# Substitutions in a minibinder against an Actinoplanes ATPase domain

The binder covered a helical surface of a histidine kinase/HSP90-like ATPase domain-containing protein from Actinoplanes. This surface combined a patch of leucine and phenylalanine side chains with neighboring acidic and basic residues.

Target sequence: MTPVLMRQWTIDDVHDLRILRAGLREEIVDADLFDPIAVVATEFATNVLRHGTPPATVRLLAEPGRLIVDVSDQDLVGEPQFGLRPRPMGEGGLGLFLVDTFAADCGWYRTERAKHTWASFPAPQ

Starting binder, 88 residues: KKLKKFLQEIFEELKQFSPKEKIIFIVFLRAMLRFLDFVDTKEDLVKFFHRLFRRFKKKFGLSPNMDKLYEIGFEYVISRFEADNDYQ

Predicted starting complex, target first:
């Protein structure tokens, strides 16, 4: 089953993160679901702004029993790692631990156009 | 970075906790600091703190002796909020 796109945002700079948060609040009423999604989406988008190639495209996707945040940039220079996960981090890897704390699962993939980082969150259907 | 300086300042309070408990606390602070960019009022920040703290206590089984540590951490987050743009 193909996930359904609920909403999409284009993030060019930190000002656009306010628009992302407001939009996520409109789509996700349950604070227990909103909070983890907002934190992880912000982490992914911020990583693109600071370490990737803006703009970042943030997609909120739905499928039975879960929501997915998928964030892409235009940077195709880095090579994929086997396992398709954010790498485990020691002292410097708090971003990965943060995502693992809030998301049920996460990973990444490449298309011909972009690198995508995603995370999934259990949601009632 | 200011978070590292803060953690050094409260080193004695941190010593009594396991490495895992310390990492969880640092992740909590990082999540709070990420939320600062999007909070409109101090009241919203307080509400987020209570929701996040309850989530962390449930997920990680935090003991009551950690309550004070998290209060100290929240005071730090409040001071950052007030210094940035809402210093009333």
């Amino acid at each position: 089953m193909t996930p359904v796109l609920m909403r999409q945002w284009t993030i060019d700079d930190v000002h656009d993160l306010r628009i992302l948060r407001a939009g996520l609040r409109e789509e996700i009423v349950d604070a227990d679901l909103f909070d983890p999604i907002a934190v992880v989406a912000t982490e992914f988008a911020t990583n693109v702004l600071r370490h990737g190639t803006p703009p970042a495209t943030v997609r909120l996707l739905a499928e039975p029993g879960r929501l997915i945040v998928d964030v892409s940039d235009q940077d195709l220079v880095g090579e994929p790692q086997f396992g398709l996960r954010p790498r485990p981090m020691g002292e410097g890897g708090l971003g990965l631990f943060l995502v693992d704390t809030f998301a049920a699962d996460c990973g990444w993939y490449r298309t011909e156009r972009a690198k995508h980082t995603w995370a999934s969150f259990p949601a009632p259907q | 970075k200011k978070l590292k300086k803060f953690l050094q300042e409260i080193f004695e309070e941190l010593k009594q906790f396991s490495p895992k408990e310390k990492i969880i606390f640092i992740v909590f602070l990082r999540a709070m600091l990420r939320f600062l960019d999007f909070v409109d009022t101090k009241e919203d920040l307080v509400k987020f703190f209570h929701r996040l703290f309850r989530r962390f206590k449930k997920k990680f089984g935090l003991s009551p002796n950690m309550d004070k540590l998290y209060e100290i951490g929240f005071e730090y987050v409040i001071s950052r909020f007030e210094a940035d743009n809402d210093y009333q």

The binder's helix 2 ran from target Leu94, Phe97 and Leu98 past Glu43 toward Arg21, while helix 3 faced target Asp35, Thr101 and Phe102. Each design was made from, and compared with, the best so far, called the incumbent. All structures and effects here came from computational prediction, and real binding may differ.

## 1. R51A+F60L

Predicted affinity fell sharply with R51A+F60L. In helix 3, binder Arg51 had formed a salt bridge with target Asp35 and rested against target Ala31, while binder Phe60 met target Thr101. Alanine can supply neither arginine's charge nor its reach. The variant could not be placed reliably, so its contacts were unknown.

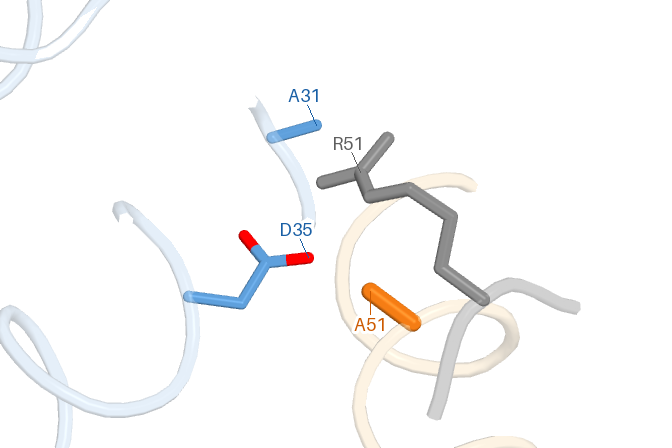
R51A near target Ala31 and Asp35, with the old side chain in gray, the new one in orange and target residues in blue. In every panel, a dashed line is a polar contact in that particular model; the text goes by what most predictions agree on, which may be fewer bonds.

## 2. D37R+R51H

D37R+R51H was predicted to be strongly deleterious, and its binding mode was uncertain. Binder Asp37 had lain at the edge of target Arg18, where another arginine could be repelled. Histidine at 51, short and mostly uncharged, was probably a poor partner for target Asp35. Either substitution could have been responsible.

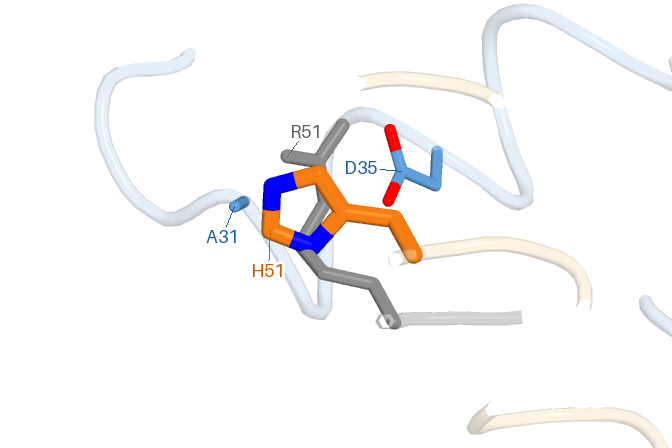
R51H beside target Ala31 and Asp35.

## 3. I26L

I26L was predicted to be beneficial and became the incumbent. Binder Ile26 in helix 2 had only grazed target Leu94, whereas leucine settled against it. The two residues are the same size, but leucine branches farther from the backbone, which probably put its bulk within reach of this hydrophobic partner.

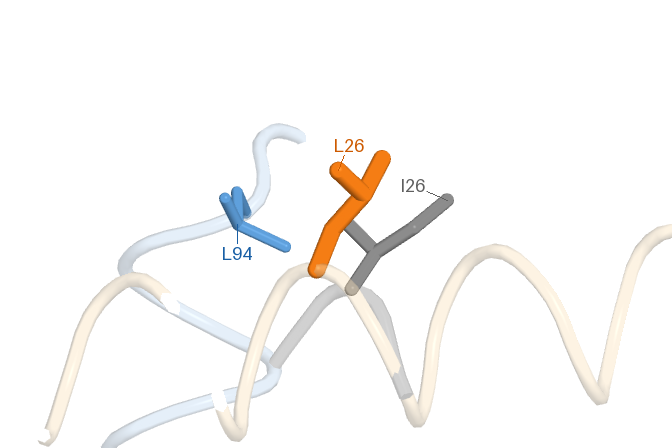
I26L next to target Leu94.

## 4. R34K+K59S

With R34K+K59S, predicted affinity fell. Lysine at binder position 34 kept the salt bridge to target Glu43 and added a hydrogen bond to Thr46, but gave up arginine's contact with Thr42. Serine at 59 no longer reached target Thr101. The lost packing may have outweighed the new hydrogen bond, and the I26L design stayed.

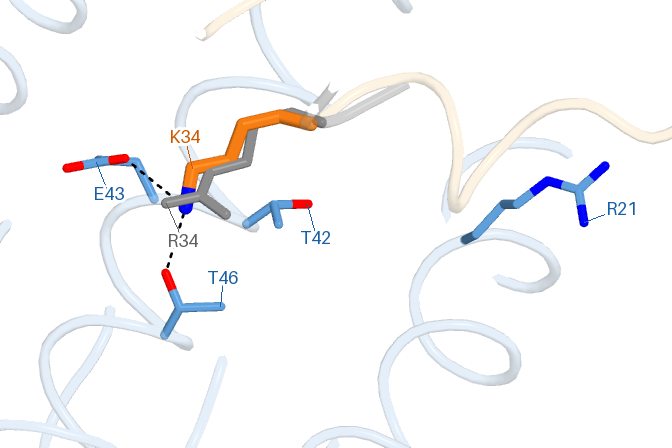
R34K among target Arg21, Thr42, Glu43 and Thr46.

## 5. R30S

R30S alone was predicted to be deleterious. Binder Arg30 had paired its charge with target Glu43 and laid its long stem against Leu94 and Leu98. Serine merely brushed Leu98, and binder Leu26 and Val27 also lost Leu94. New contacts elsewhere, including a salt bridge from binder Asp40 to target Arg18, apparently did not compensate.

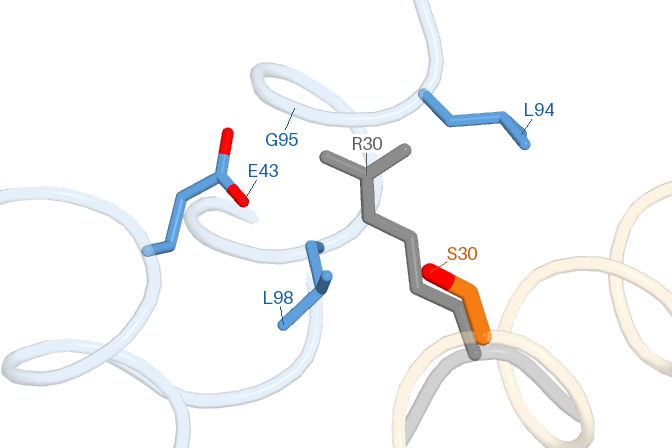
R30S with target Glu43, Leu94, Gly95 and Leu98.

## 6. I23K+R51Y

A large drop in predicted affinity followed I23K+R51Y, and no dependable complex emerged. Binder Ile23 had leaned on target Phe97, so lysine introduced a charge at a nonpolar contact. Tyrosine at 51 offered bulk but could not form the salt bridge with target Asp35.

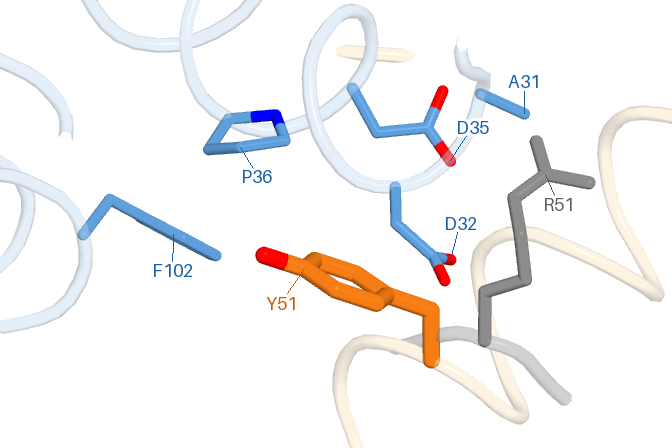
R51Y near target Ala31, Asp32, Asp35 and Phe102.

## 7. I23L+R34L

Predicted affinity rose with I23L+R34L, making it the new incumbent. Binder Leu23 preserved the contact with target Phe97. Leu34 gave up the salt bridge to target Glu43 and only skimmed Val39, Thr42, Glu43 and Leu98.

The added contacts lay elsewhere: binder Ile24 reached target Phe97, and binder Phe35 met target Ala38 and Val39, although binder Phe38 lost its hold on target Arg25 and Ala38. Helix 2 may have settled into a better fit, but neither substitution could be credited separately.

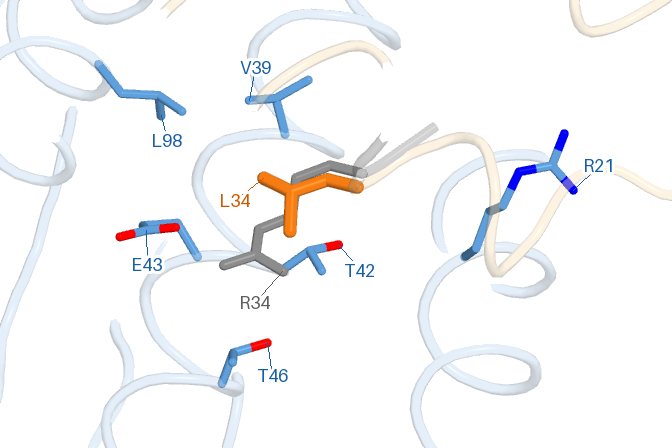
R34L among target Val39, Thr42, Glu43 and Leu98.

## 8. F38W+F48G+K59Y

F38W+F48G+K59Y was predicted to be highly deleterious, leaving the binder's position unresolved. Binder Phe38 had nestled against target Leu17, Arg18 and Arg21, Phe48 against Asp35, and Lys59 against Thr101. Tryptophan may have crowded its site, while glycine removed a side chain and tends to destabilize helices.

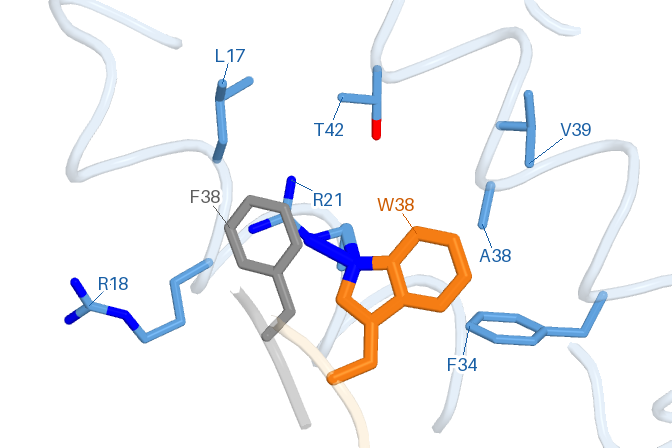
F38W beside target Leu17, Arg18 and Arg21.

## 9. V27F+R30V+F60T

Predicted affinity dropped steeply for V27F+R30V+F60T, which yielded no trustworthy structure of the complex. Binder Val27 had sat among target Leu94, Phe97, Leu98 and Thr101, where phenylalanine might not fit. Valine at 30 could not pair with target Glu43, and threonine at 60 removed the ring that had covered target Phe97 and Thr101.

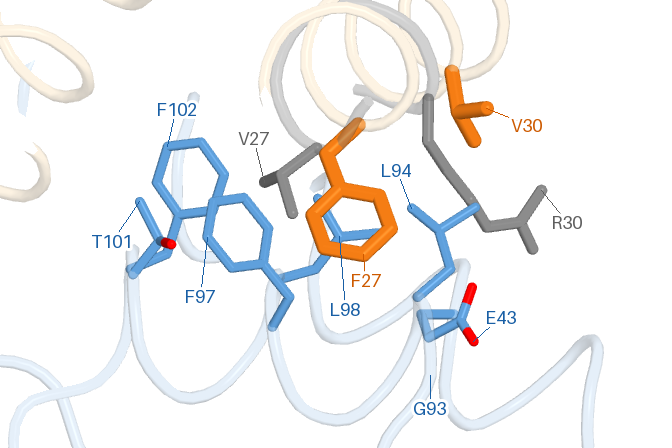
V27F and R30V near target Glu43, Leu94, Phe97, Leu98 and Thr101.

## 10. V27I+L34V+F60M

The more conservative V27I+L34V+F60M was predicted to be deleterious. Binder Ile27 kept target Phe97 and Thr101 but lost Leu94 and Leu98, and Met60 retained only a faint touch on Thr101. Val34 did engage target Val39 and Thr42, and backbone hydrogen bonds appeared farther along helix 2. Thinner coverage of the hydrophobic patch was a plausible cause.

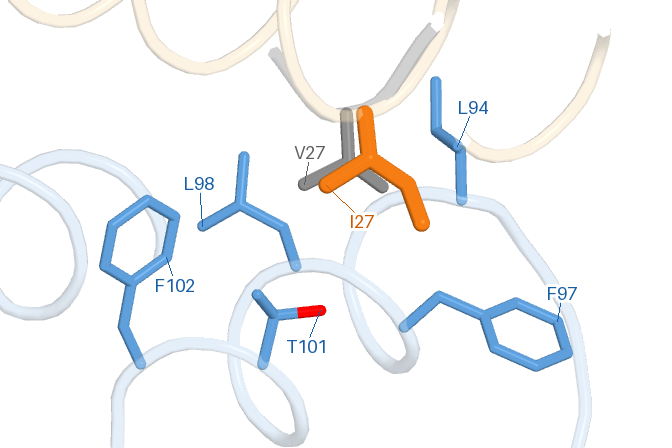
V27I with target Leu94, Phe97, Leu98 and Thr101.

## 11. F38Y+R55F

F38Y+R55F was predicted to be neutral, so the incumbent was unchanged. Binder Tyr38 kept the packing with target Leu17, Arg18 and Arg21, added Thr42, and had a backbone hydrogen bond with Arg18 in place of Arg21. Phe55 kept target Phe102 but lost arginine's contact with Pro36 and its hydrogen bond to the Asp32 backbone. Both substitutions may have been tolerated, or their effects may have cancelled.

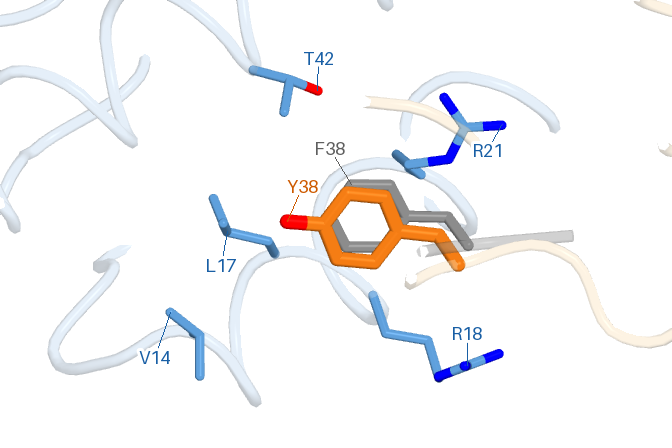
F38Y among target Leu17, Arg18, Arg21 and Thr42.

## 12. F35W+R55E+F56L

F35W+R55E+F56L lowered predicted affinity greatly. Binder Trp35 retained target Phe34, Ala38 and Val39, which pointed toward helix 3 as the source. There, Glu55 made no lasting contact and may have been repelled by target Asp32. Leu56 lost target Phe102 and scarcely reached Thr101. A new hydrogen bond from binder Lys59 to the Thr101 backbone was apparently little help.

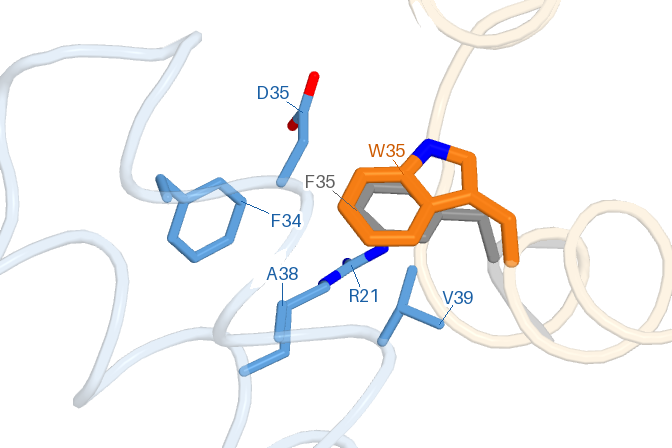
F35W beside target Phe34, Ala38 and Val39.

## 13. L23A+I24L+R51I

The prediction for L23A+I24L+R51I was strongly deleterious, with no credible docking arrangement. Binder Leu23 and Ile24 had both touched target Phe97, and the substitutions shortened one and reshaped the other. Isoleucine at 51 left target Asp35 without that charged partner.

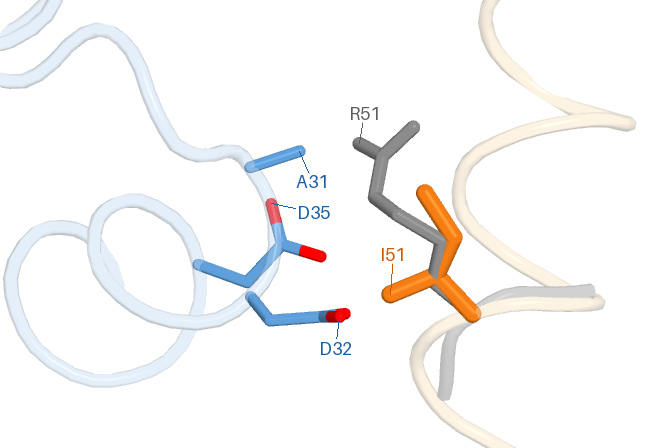
R51I, with the variant laid onto the earlier design's pose, near target Ala31, Asp32 and Asp35.

## 14. R51S

R51S by itself caused a large fall in predicted affinity. Serine still hydrogen-bonded to target Asp35, but the salt bridge and the packing against target Ala31 and Asp35 were gone. Binder Phe35 also lost target Phe34. This isolated substitution suggested that arginine's charge and length mattered, and that their loss contributed to the earlier results at position 51.

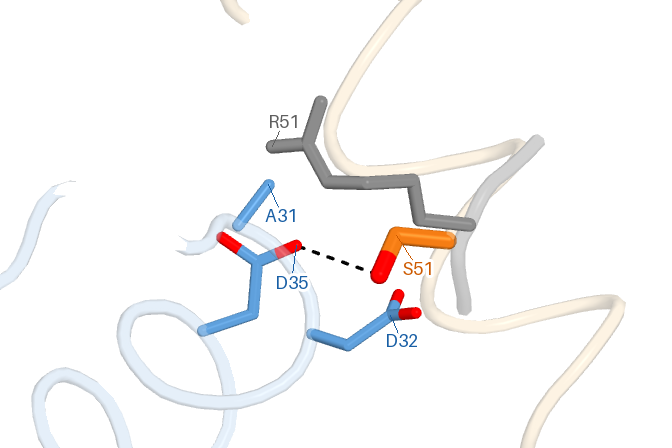
R51S with target Ala31, Asp32 and Asp35.

## 15. A31M+D37Y+R54H

A31M+D37Y+R54H was predicted to be very deleterious. Binder Met31 added target Leu98 to alanine's contacts with Val39 and Phe102. Tyr37 met target Leu17 and traded a backbone hydrogen bond with Arg18 for one with Arg21, while His54 lost a marginal contact with Asp32.

Elsewhere, binder Phe35 lost target Ala38 and Val39, and binder Arg51 lost target Ala31. The larger side chains may have wedged the surfaces apart.

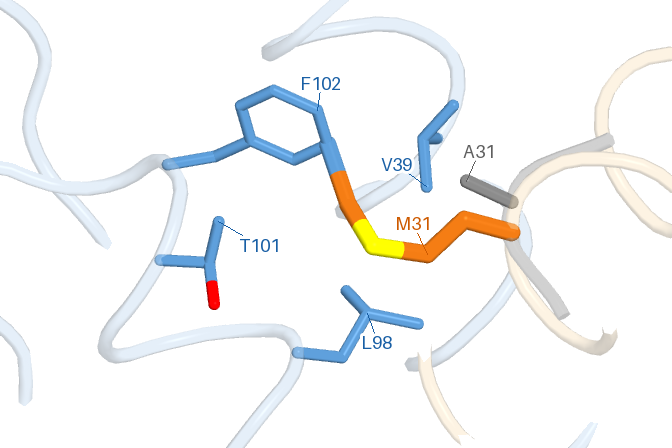
A31M among target Val39, Leu98, Thr101 and Phe102.

## 16. L26D+F56Q

Predicted affinity plunged with L26D+F56Q, and the binder's placement became unreliable. Binder Leu26 had by then been in light contact with target Leu94, and Phe56 had lain against Thr101 and Phe102. Both substitutions put polar groups against largely nonpolar surface, where shedding water is costly.

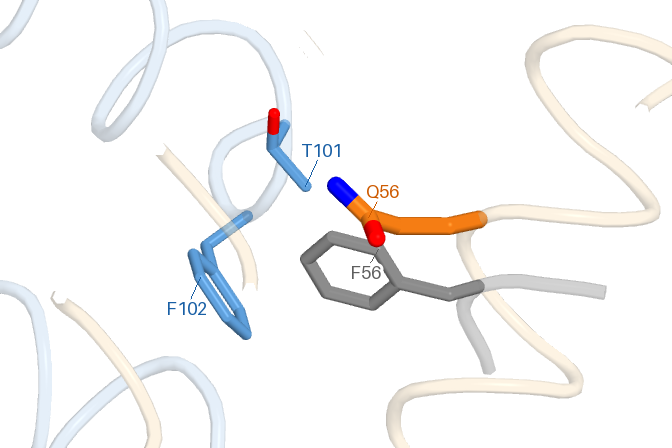
F56Q beside target Thr101 and Phe102.

## 17. L26S+R51F

L26S+R51F was predicted to be severely deleterious and gave no convincing complex. Serine at binder position 26 offered little to target Leu94. Phenylalanine at 51 was large but could not pair with the charge of target Asp35, consistent with a need for more than bulk there.

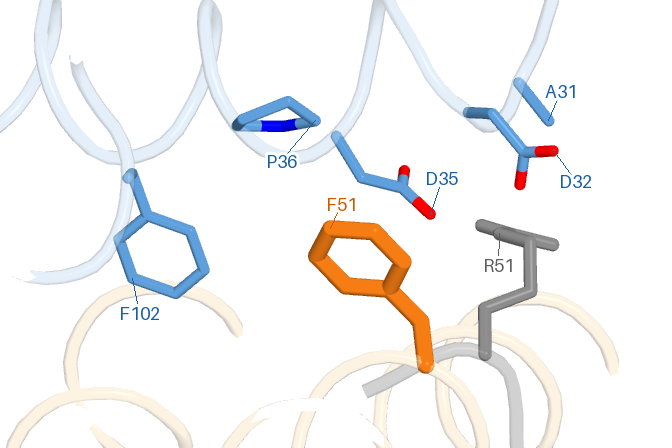
R51F near target Ala31, Asp32, Asp35 and Phe102.

## 18. F35M+R55F+E75K

F35M+R55F+E75K was predicted to be beneficial and replaced the incumbent. Flexible Met35 kept target Phe34, Ala38 and Val39 and also reached Arg21. Binder Phe55 gave up target Asp32 and Pro36 but lay against both Thr101 and Phe102. Lys75 in helix 4, like the glutamate before it, had no stable contact with the target.

Binder Leu34 also gained a backbone hydrogen bond with target Arg21 and closer packing with Thr42 and Glu43. R55F had appeared in the neutral design 11, so the gain could not be assigned to any single substitution.

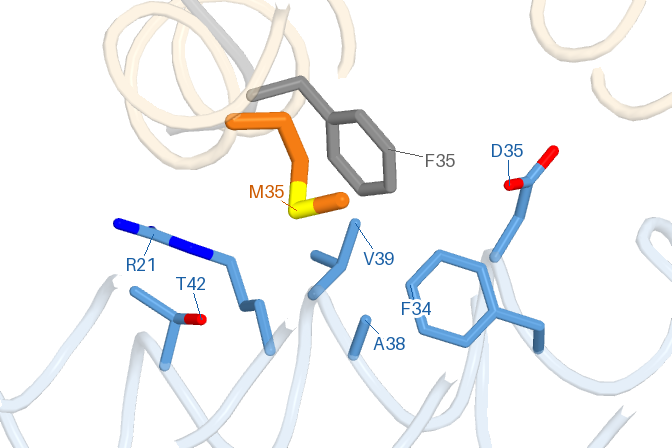
F35M among target Arg21, Phe34, Ala38 and Val39.

## What this target wants from a binder

Design 18 was the best overall, carrying I23L+I26L+R34L+F35M+R55F+E75K. Its interface was modelled with confidence, and its predicted affinity was far above that of the starting binder.

Final sequence: KKLKKFLQEIFEELKQFSPKEKLIFLVFLRAMLLMLDFVDTKEDLVKFFHRLFRFFKKKFGLSPNMDKLYEIGFKYVISRFEADNDYQ

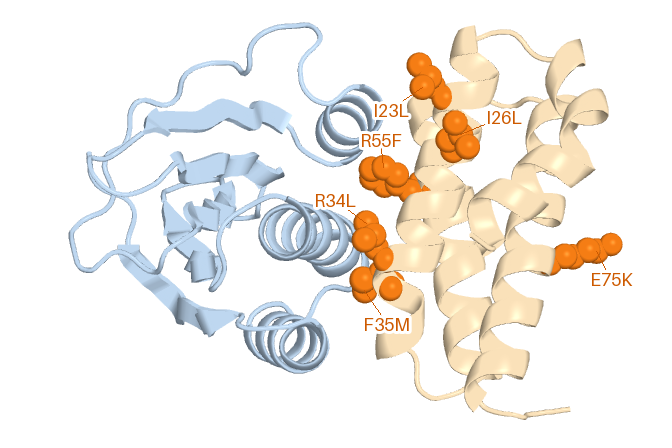
The final complex, with the target in pale blue, the binder in pale orange and side chains that differ from the start as orange spheres.

The predictions favored two arginines, each supported by a single substitution: binder Arg51 against target Asp35, and binder Arg30 against target Glu43. Both combined a salt bridge with packing along the side chain. A salt bridge at position 34 was dispensable, and the best design had leucine there.

They also favored close hydrophobic coverage of target Leu94, Phe97, Leu98, Thr101 and Phe102. Helix 2 supplied Leu23, Ile24, Leu26 and Val27, and helix 3 supplied Leu52, Phe55, Phe56 and Phe60. Only the preference for leucine over isoleucine at 26 was shown in isolation. Farther along helix 2, Met35 covered target Ala38 and Val39, an aromatic ring at 38 met target Arg21, and Asp37 and Asp40 paired with target Arg21 and Arg18, respectively.

The predictions argued most clearly against replacing either arginine. With less certainty, because the substitutions came in groups, they disfavored enlarging binder Val27 or Ala31, placing polar residues at 23, 26 or 56, putting an acid at 55, and giving up the aromatic rings at 48, 56 and 60.